# Antibody mutations against a Marispirochaeta GST N-terminal domain protein

The site on this GST N-terminal domain-containing protein from Marispirochaeta posed a mixed chemical problem. Aromatic and aliphatic side chains lay among glutamates and lysines, so an antibody Fv had to cover greasy surface while accommodating charges of both signs.

Target sequence: MAKERERSWKIMFDYVDFQHREGSIKDRELKLFALSTCGFCKKAMAFLEENNLDYEYIFVDLIDSEVKNKIKADFEKRFEKKMLFPTLIVDDEEFLVGFIKFYWQKLAA

Starting Fv: VH: QVQLQESGPGLVKPSQTLSLTCSFSGFDSKKSFYGFGWIRQPSGKGLEWLAHIDTSGITLYNPSLKSRLTISKDTSKNQVSLKITSVTAADTAVYFCAHLDFMIAAFDYWGQGTLVTVSS VL: DIQMTQSTSSLSASVGDRVTITCRASQSVDNLLNWYQQKPGKAVKLLIYYADELQSGVPSRFSGSGSGTDYTLTISSLQQEDFATYFCQQQYDPSPTFGQGTKLEIK

In silico complex, binder last:
């Protein structure tokens, strides 16, 4: 009850039209916020795909500015940090910033 | 509030193994994207990163020292340990442990350091 | 290894001065650049992460700027307690490296 309510209470970004990349490993709910021209973002996506991780993503620079601003505001409200790119949100609870392979390796473990 | 405290031998003889322990507290047990690292500072010199370990036991070592380093954790005791084999006078330094926050990609909390002197 | 260079090893200034400390990386670190403050006998303190994000509890007189290879830490109005050594550190490579430090002395 409390764990499910807490997770449901923290479900975010339901207004975002994420693209989906299917992977066989679905242990975690992964939401990637990226920029279409960003080298780190491309490395992050390659890592997720090479490790068969199921994830959703959005290129924030390619969507309406009102939606982009709401994404940044909601992220800052939830995590009390400015959203940087790329950002990978894990189970609506935690996030990883940039692509630093060591930080991401436990996702594939 | 995250707190870290280093513990070490103070004095170690050349060729011996240096063993350090970091005791930590104040972490949110629901968080999983962080680690602990060891950084050292010889007297009057800069900081040198040695190793870090994450909550799953995944390790990374400074390549120039990798053959001499072992980092490990004991989650039941809230401790992270570092061993440095075959020490020389060049290993004399203040040794810090630090919390590595993956969400901000930075060492956000450090211990006060412990001095280790390698001397015959 | 990404080398981090702080060209100034020591700097003197007075209370109230605006102070800048520079850091250059041997290659672009894409804003994965942190600043730390070290005072004798005390734990190292994180000031700035991601080039320009202020760590919680750090006074607003501290700020960071820069991109690519060139980064700057600024103290807008120097206080007595800001006497310390300041280090930059890159996290672009999984193996982090630090600048050699800039010692700030208060006149």
């Amino acid at each position: 009850m409390a764990k499910e309510r807490e997770r449901s209470w923290k479900i975010m970004f339901d207004y975002v039209d994420f693209q989906h990349r299917e992977g066989s490993i679905k242990d975690r709910e992964l939401k990637l916020f990226a920029l279409s021209t960003c080298g780190f973002c491309k490395k992050a996506m390659a890592f997720l795909e090479e490790n068969n991780l199921d994830y959703e993503y959005i290129f924030v620079d390619l969507i309406d500015s009102e939606v982009k601003n709401k994404i940044k505001a909601d992220f800052e409200k939830r995590f009390e940090k400015k959203m940087l790119f790329p950002t990978l949100i894990v189970d609506d609870e935690e996030f990883l910033v940039g692509f630093i392979k060591f930080y991401w390796q436990k996702l594939a473990a | 509030q995250v707190q870290l405290q280093e513990s070490g031998p103070g004095l170690v003889k050349p060729s011996q193994t240096l063993s350090l322990t970091c005791s930590f507290s104040g972490f949110d047990s629901k968080k999983s994207f962080y680690g602990f690292g060891w950084i050292r500072q010889p007297s009057g010199k800069g900081l040198e990163w040695l190793a870090h370990i994450d909550t799953s036991g995944i390790t990374l070592y400074n390549p120039s020292l990798k053959s001499r380093l072992t980092i490990s954790k004991d989650t039941s005791k809230n401790q992270v340990s570092l061993k440095i084999t075959s020490v020389t006078a060049a290993d004399t330094a203040v040794y810090f442990c630090a919390h590595l926050d993956f969400m901000i990609a930075a060492f956000d909390y450090w211990g006060q350091g412990t001095l280790v002197t390698v001397s015959s | 290894d990404i080398q981090m260079t702080q060209s100034t090893s020591s700097l003197s200034a007075s209370v109230g001065d605006r102070v800048t400390i520079t850091c250059r990386a041997s290659q672009s670190v894409d804003n994965l650049l942190n600043w730390y403050q070290q005072k004798p006998g005390k734990a190292v303190k994180l000031l700035i992460y991601y080039a320009d994000e202020l760590q919680s509890g750090v006074p607003s007189r501290f700020s960071g700027s820069g991109s690519g290879t060139d980064y700057t830490l600024t103290i807008s109005s120097l206080q007595q307690e800001d006497f310390a050594t300041y280090f930059c550190q890159q996290q672009y490579d999984p193996s982090p490296t630090f600048g050699q430090g800039t010692k700030l002395e208060i006149k």

All structures and binding changes were computed, and none was measured in the lab. Residues are numbered sequentially along each chain, with heavy and light denoting the binder's chains. Each candidate was built on the best design so far and compared with it, and mutations were carried forward only where stated.

## Heavy Leu100Tyr and light Tyr49Val

Heavy Leu100Tyr with light Tyr49Val was expected to lower affinity sharply. In CDR-H3, Leu100 had rested against target Tyr103, while light framework Tyr49 grazed target Lys81. The candidate could not be placed reliably on the target. A bulkier tyrosine may have crowded the interface, though neither mutation was tested alone.

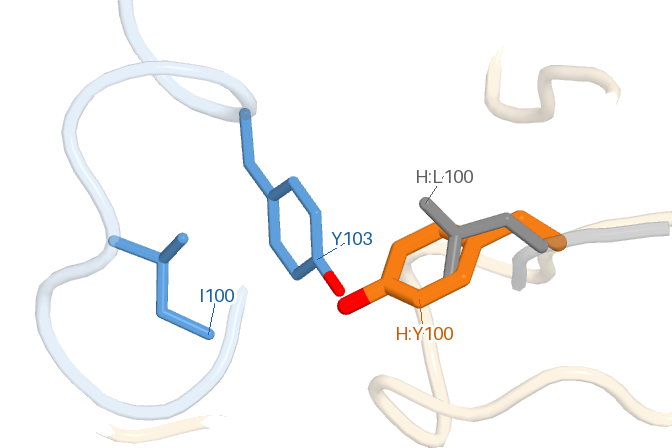
Heavy Leu100Tyr overlaid on the earlier pose, with the old side chain gray, the new one orange, and target Ile100 and Tyr103 blue. In every panel, a dashed line is a polar contact in that particular model; the description keeps to bonds found in a majority of the models.

## Heavy Lys31Asn and light Asp30Trp

With heavy Lys31Asn and light Asp30Trp in place, the binder was predicted to underperform the starting design. In CDR-H1, the shorter, neutral asparagine scarcely reached target Glu94, which lysine had lain against. In CDR-L1, tryptophan lost the aspartate's contact with target Phe40, so adding a ring produced no aromatic pairing.

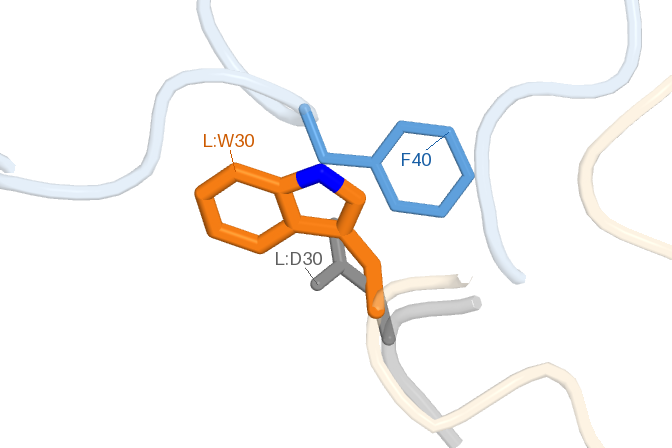
Light Asp30Trp with target Phe40.

## Heavy Met103Glu and light Leu32Phe

The candidate carrying heavy Met103Glu and light Leu32Phe showed a large predicted affinity loss. Met103 in CDR-H3 had covered target Phe95, and Leu32 in CDR-L1 had met target Phe40 and Ile100. No dependable pose emerged, but placing a carboxylate against a nonpolar ring was a plausible cost.

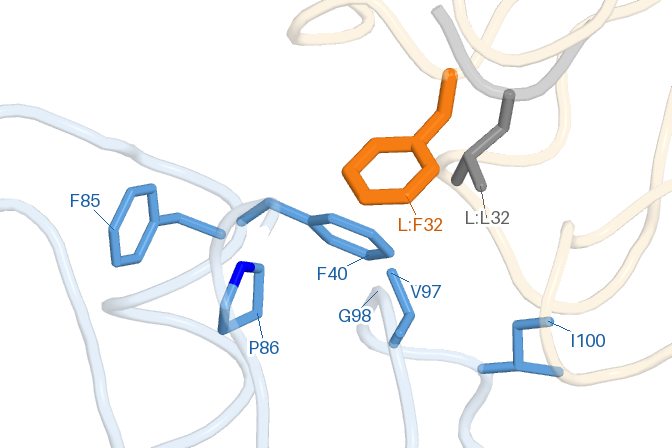
Light Leu32Phe near target Phe40, Val97 and Ile100.

## Heavy Leu100Ile and Met103Tyr

The predicted affinity conferred by heavy Leu100Ile and Met103Tyr trailed far behind that of the starting design. The original CDR-H3 residues had contacted target Tyr103 and Phe95, respectively. The new arrangement was uncertain, although earlier branching and a rigid ring may have fitted those surfaces poorly.

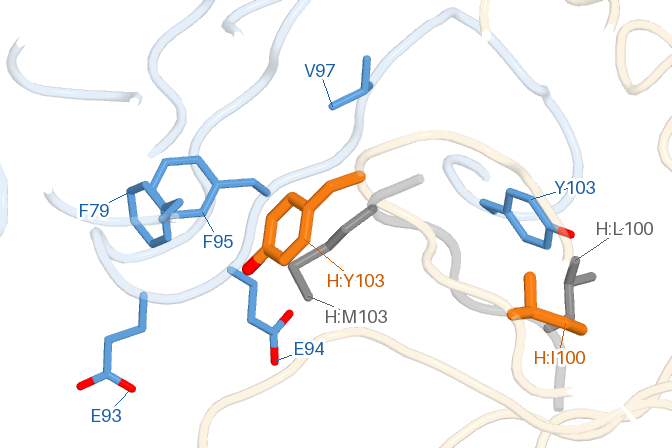
Heavy Met103Tyr and Leu100Ile near target Phe95 and Tyr103.

## Heavy Phe33Leu, Met103Val and Ala105Phe

Heavy Phe33Leu, Met103Val and Ala105Phe were expected to weaken binding greatly. Phe33 in CDR-H1 had nestled among target Val90, Leu96 and Leu107, while the two CDR-H3 residues touched target Phe95 and Tyr103. Without a trustworthy pose, lost packing from the smaller side chains could not be separated from crowding by the new ring.

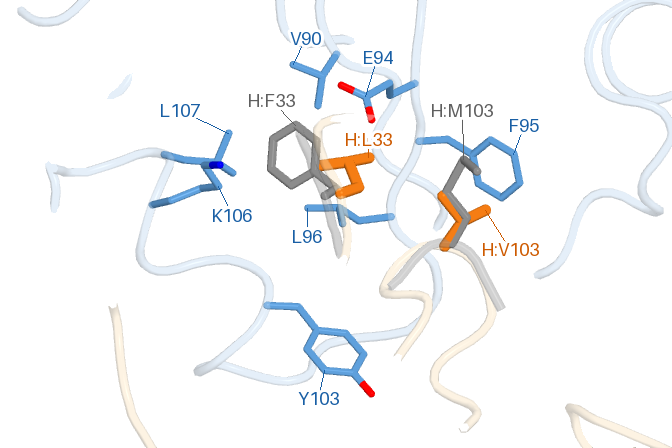
Heavy Phe33Leu and Met103Val overlaid on the earlier pose, near target Val90, Phe95 and Leu96.

## Heavy Ser56Arg and light Asp30Ile

With heavy Ser56Arg and light Asp30Ile, modelled binding fell far below that of the starting design. Ser56 in CDR-H2 had hydrogen-bonded to target Lys106, and light Asp30 had touched target Phe40. Arginine may have been repelled by that lysine, but the complex was too uncertain to show it.

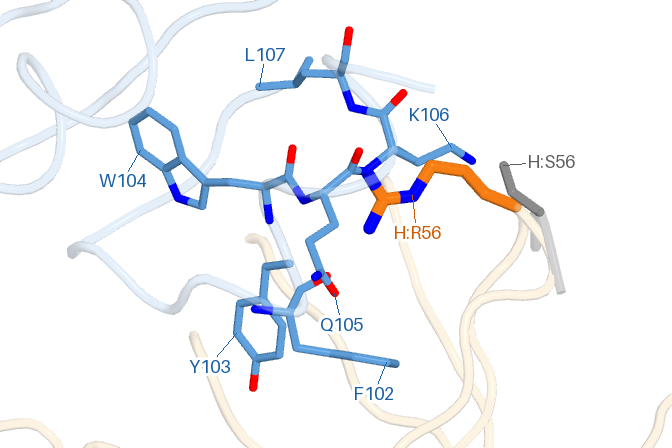
Heavy Ser56Arg overlaid on the earlier pose, near target Gln105 and Lys106.

## Heavy Lys31Arg and light Pro94Ser

The candidate with heavy Lys31Arg and light Pro94Ser gave a predicted affinity gain, and both mutations were kept. Arginine turned a simple contact with target Glu94 into a salt bridge. In CDR-L3, proline had only brushed target Ile100 and Phe102, whereas serine settled against Phe102 and hydrogen-bonded to its backbone. Either new polar interaction could have contributed.

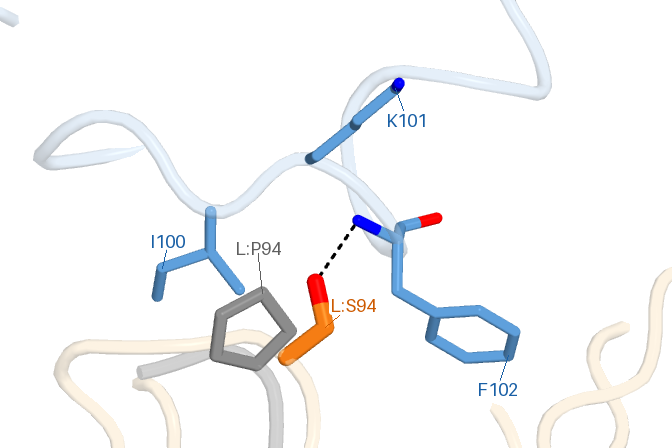
Light Pro94Ser beside target Ile100, Lys101 and Phe102.

## Heavy His52Val and Ala105Trp

The computed affinity with heavy His52Val and Ala105Trp fell far short of the best design so far. His52 in CDR-H2 had leaned on target Phe102, and Ala105 in CDR-H3 on target Tyr103. No convincing pose remained. Valine may have left a gap, or tryptophan may have overfilled a space suited to a methyl group.

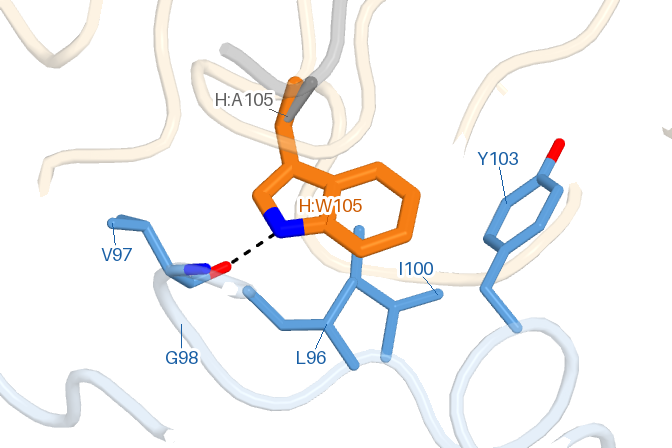
Heavy Ala105Trp near target Val97, Ile100 and Tyr103.

## Heavy Ser56Glu and Ala106Met

Heavy Ser56Glu and Ala106Met were expected to leave affinity about the same and were not kept. Glutamate added a salt bridge to target Lys106, while methionine in CDR-H3 lost alanine's faint contact with target Tyr103. Elsewhere, heavy Met103 gained a backbone hydrogen bond to target Val97, but heavy Arg31 lost its bridge to target Glu94. Such gains and losses may have cancelled.

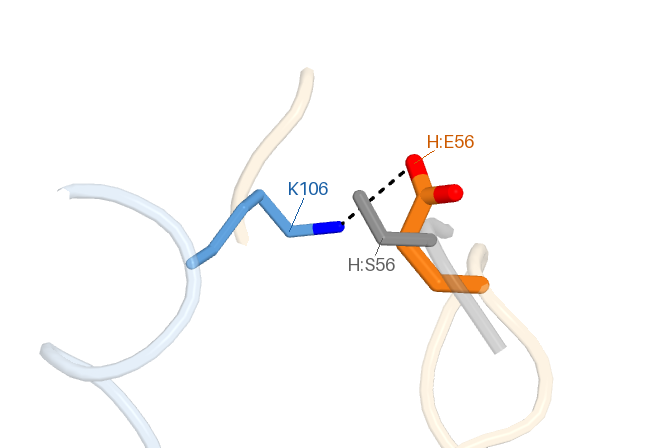
Heavy Ser56Glu beside target Lys106.

## Heavy Thr55Ser, Leu60Gln and Ala105Pro

With heavy Thr55Ser, Leu60Gln and Ala105Pro in place, the binder was predicted to fare far worse. In CDR-H2, Thr55 had hydrogen-bonded to target Lys106 and Leu60 had covered target Phe102, while heavy Ala105 met target Tyr103. The pose was unresolved. Glutamine may have weakened nonpolar packing, or proline may have distorted CDR-H3.

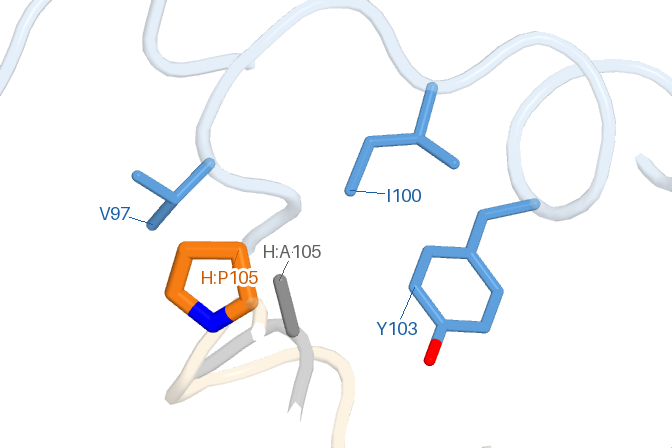
Heavy Ala105Pro near target Val97, Ile100 and Tyr103.

## Heavy Ser32Lys

Heavy Ser32Lys alone produced a large predicted affinity gain and was carried forward. This CDR-H1 position retained its backbone hydrogen bonds to target Glu94 and Lys106, but exchanged serine's side-chain bond to Glu94 for a salt bridge with target Glu93. Lysine's reach and charge probably suited this acidic strand. Packing also shifted, with light Leu32 leaving target Phe40 for Val97 and light Tyr49 closing on target Lys81.

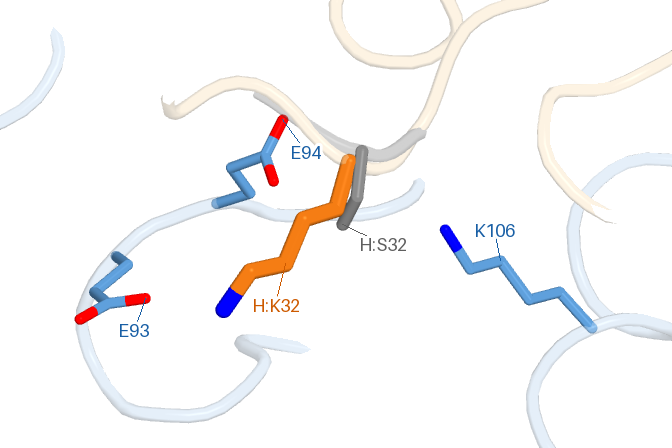
Heavy Ser32Lys with target Glu93, Glu94 and Lys106.

## Heavy Arg31Lys, light Leu32Phe and light Tyr92Val

The predicted affinity conferred by heavy Arg31Lys with light Leu32Phe and Tyr92Val trailed that of the best design so far. Heavy positions 31 and 32 both lost their salt bridges to the target glutamates. Light Phe32 reached target Phe40 and Gly98 but left Ile100, and Val92 in CDR-L3 still touched target Phe40. The lost charge pairs offered one likely explanation.

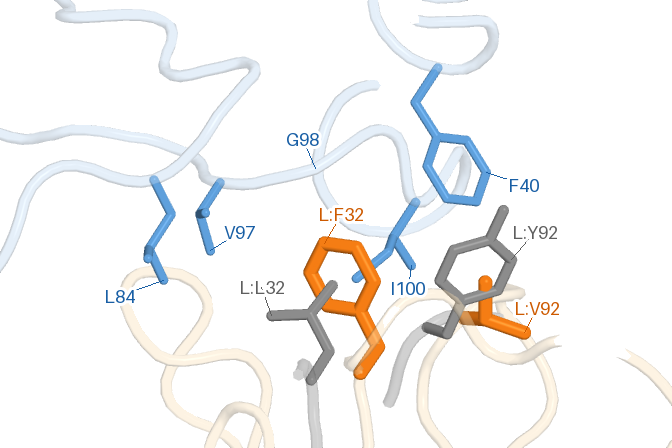
Light Leu32Phe and Tyr92Val near target Phe40, Val97 and Gly98.

## Heavy Ile104Tyr, light Leu32Thr and light Glu53Gln

Heavy Ile104Tyr with light Leu32Thr and Glu53Gln was expected to lower affinity. The CDR-H3 tyrosine kept contact with target Lys81 and added Phe95, but threonine traded target Val97 and Ile100 for Phe40. In CDR-L2, glutamine gave up a salt bridge to target Lys82 and touched Leu84 instead. The added aromatic contact apparently did not offset the other changes.

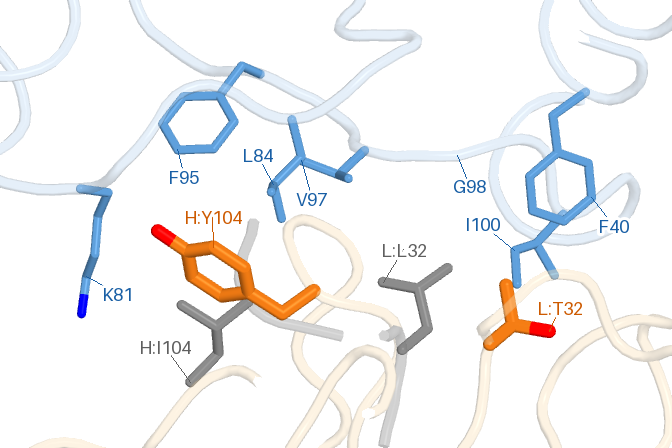
Light Leu32Thr and heavy Ile104Tyr among target Phe40, Lys81, Phe95 and Val97.

## Heavy Phe33Val, His52Phe and Asp101Lys

With heavy Phe33Val, His52Phe and Asp101Lys, predicted binding dropped steeply, and no reliable complex emerged. Valine may have been too short for the patch around target Leu96, and phenylalanine removed histidine's polar groups beside target Phe102. Asp101 had hardly touched target Tyr103, so its charge reversal may have acted through the shape of CDR-H3.

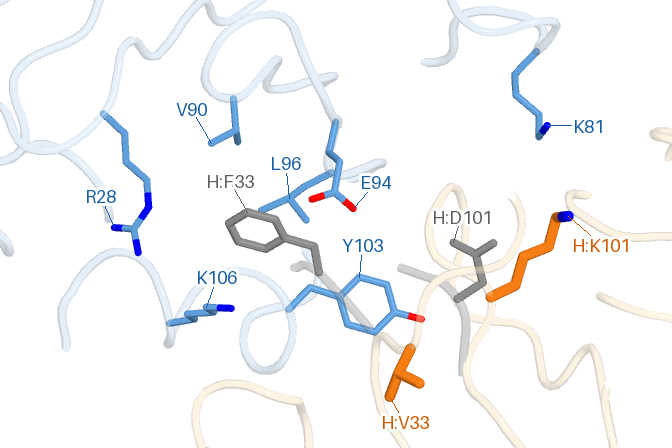
Heavy Phe33Val and Asp101Lys overlaid on the earlier pose, near target Glu94, Leu96 and Tyr103.

## Heavy Gly35Ala, light Asp30Thr and light Tyr92Phe

The candidate combining heavy Gly35Ala with light Asp30Thr and Tyr92Phe gained predicted affinity, and all three were kept. Alanine in CDR-H1 placed a methyl group against target Phe102, where glycine had made no lasting contact. Light Phe92 stayed on target Phe40 without the hydroxyl, and light position 30 remained disengaged. Filling a small gap was a plausible benefit, though alanine was not tested alone.

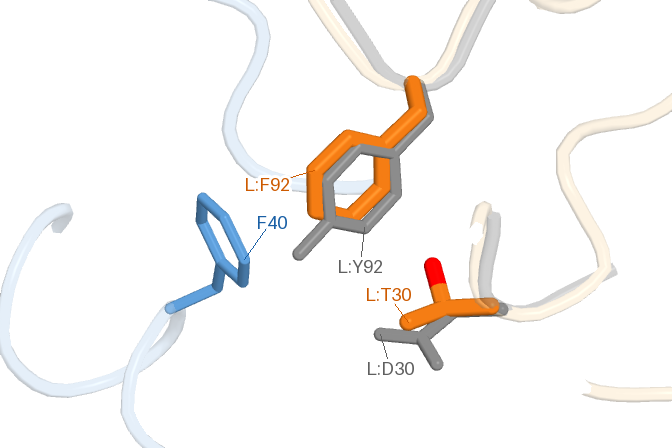
Light Tyr92Phe and Asp30Thr with target Phe40.

## Heavy Phe33Leu and light Glu53Gln

The modelled affinity with heavy Phe33Leu and light Glu53Gln roughly equalled that of the best design so far, and neither was adopted. Leucine preserved the backbone hydrogen bond to target Glu94 and most of the packing, exchanging target Leu107 for Phe95. Glutamine stayed against target Lys82 without a salt bridge. Neither the ring nor that charge pair seemed essential.

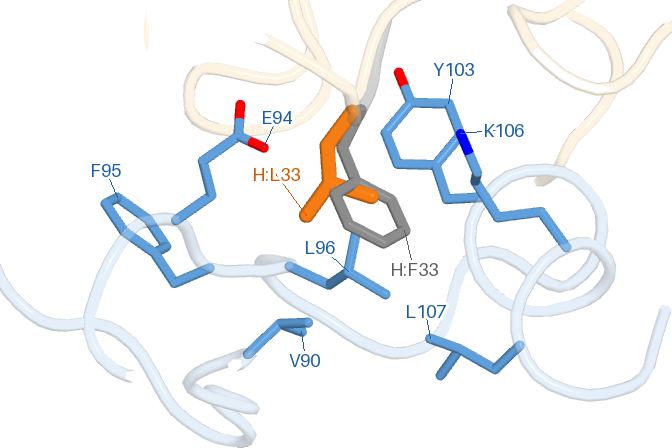
Heavy Phe33Leu among target Val90, Phe95, Leu96 and Leu107.

## Light Tyr49Asn and Ser94Arg

Light Tyr49Asn and Ser94Arg were expected to reduce affinity severely. The small framework asparagine barely reached target Lys81, which tyrosine had covered. Arginine lost serine's hydrogen bonds to the backbone of target Lys101 and Phe102, and both it and heavy Ala35 lost contact with that phenylalanine. The long side chain probably could not fit where serine had.

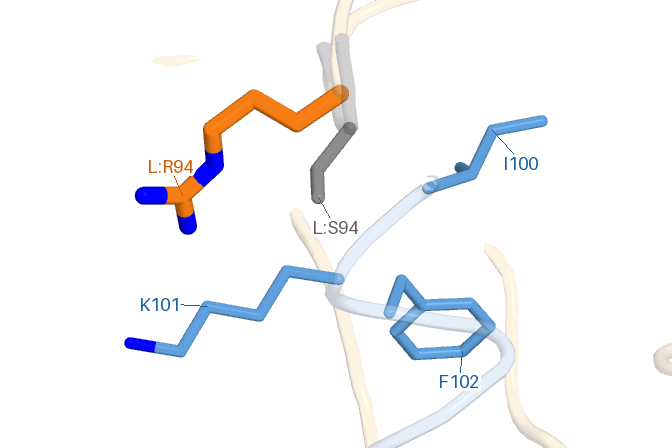
Light Ser94Arg near target Ile100, Lys101 and Phe102.

## Heavy Phe33Arg

With heavy Phe33Arg in place, the binder was predicted to underperform the best design so far by a wide margin. Arginine kept the backbone hydrogen bond and formed a salt bridge with target Glu94, but lost target Val90 and Leu107 and brought its charge close to target Arg28 and Lys106. Repulsion and lost hydrophobic packing probably outweighed the new bridge.

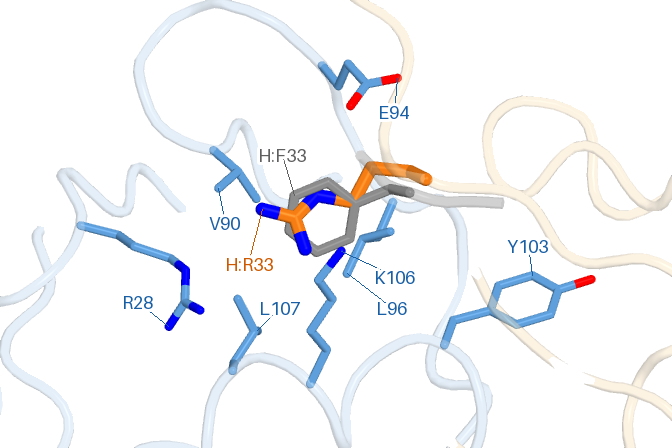
Heavy Phe33Arg among target Arg28, Glu94, Leu96 and Lys106.

## The resulting design and the target's preferences

The best design overall carried heavy Lys31Arg, Ser32Lys and Gly35Ala with light Asp30Thr, Tyr92Phe and Pro94Ser. Its predicted binding was far better than that of the starting design, and its interface was modelled with confidence.

Final Fv: VH: QVQLQESGPGLVKPSQTLSLTCSFSGFDSKRKFYAFGWIRQPSGKGLEWLAHIDTSGITLYNPSLKSRLTISKDTSKNQVSLKITSVTAADTAVYFCAHLDFMIAAFDYWGQGTLVTVSS VL: DIQMTQSTSSLSASVGDRVTITCRASQSVTNLLNWYQQKPGKAVKLLIYYADELQSGVPSRFSGSGSGTDYTLTISSLQQEDFATYFCQQQFDSSPTFGQGTKLEIK

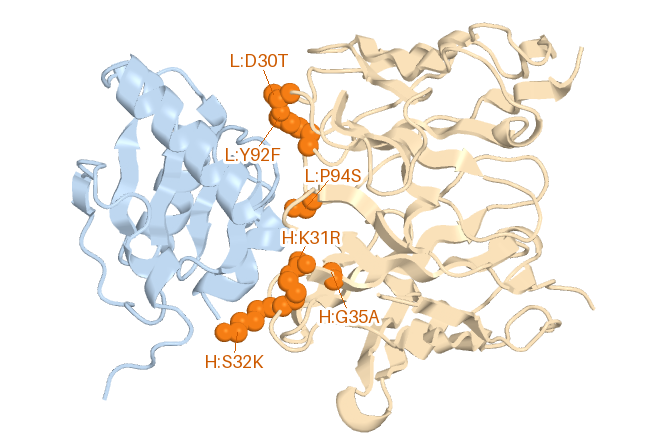
The final complex, with the target pale blue, the binder pale orange and side chains that differ from the start as orange spheres.

The predictions favored positive side chains at heavy 31 and 32, facing target Glu93 and Glu94. Heavy Ser32Lys was the only gain isolated by a single mutation, although its salt bridge did not persist in the final model. Heavy 33 called for a sizeable hydrophobic residue, phenylalanine or apparently leucine, and arginine there was strongly disfavored.

Around target Phe102 and Tyr103, the predictions favored close packing by heavy Ala35, His52, Ile58, Leu60, Leu100, Phe102 and Ala105, with a small hydrogen-bonding residue at light 94. At the margins, they favored heavy Met103 on target Phe95, light Leu32 on target Val97, and aromatic residues at light 49 and 92 against target Lys81 and Phe40, respectively.

The changes to avoid, on the weaker evidence of combined mutations, were bulk or proline at heavy 105, arginine at heavy 56 or light 94, and the replacements tried at heavy 52, 100 and 103. A new salt bridge did not guarantee a predicted gain, and charge appeared most useful where it preserved hydrophobic packing and stayed clear of like charges on the target.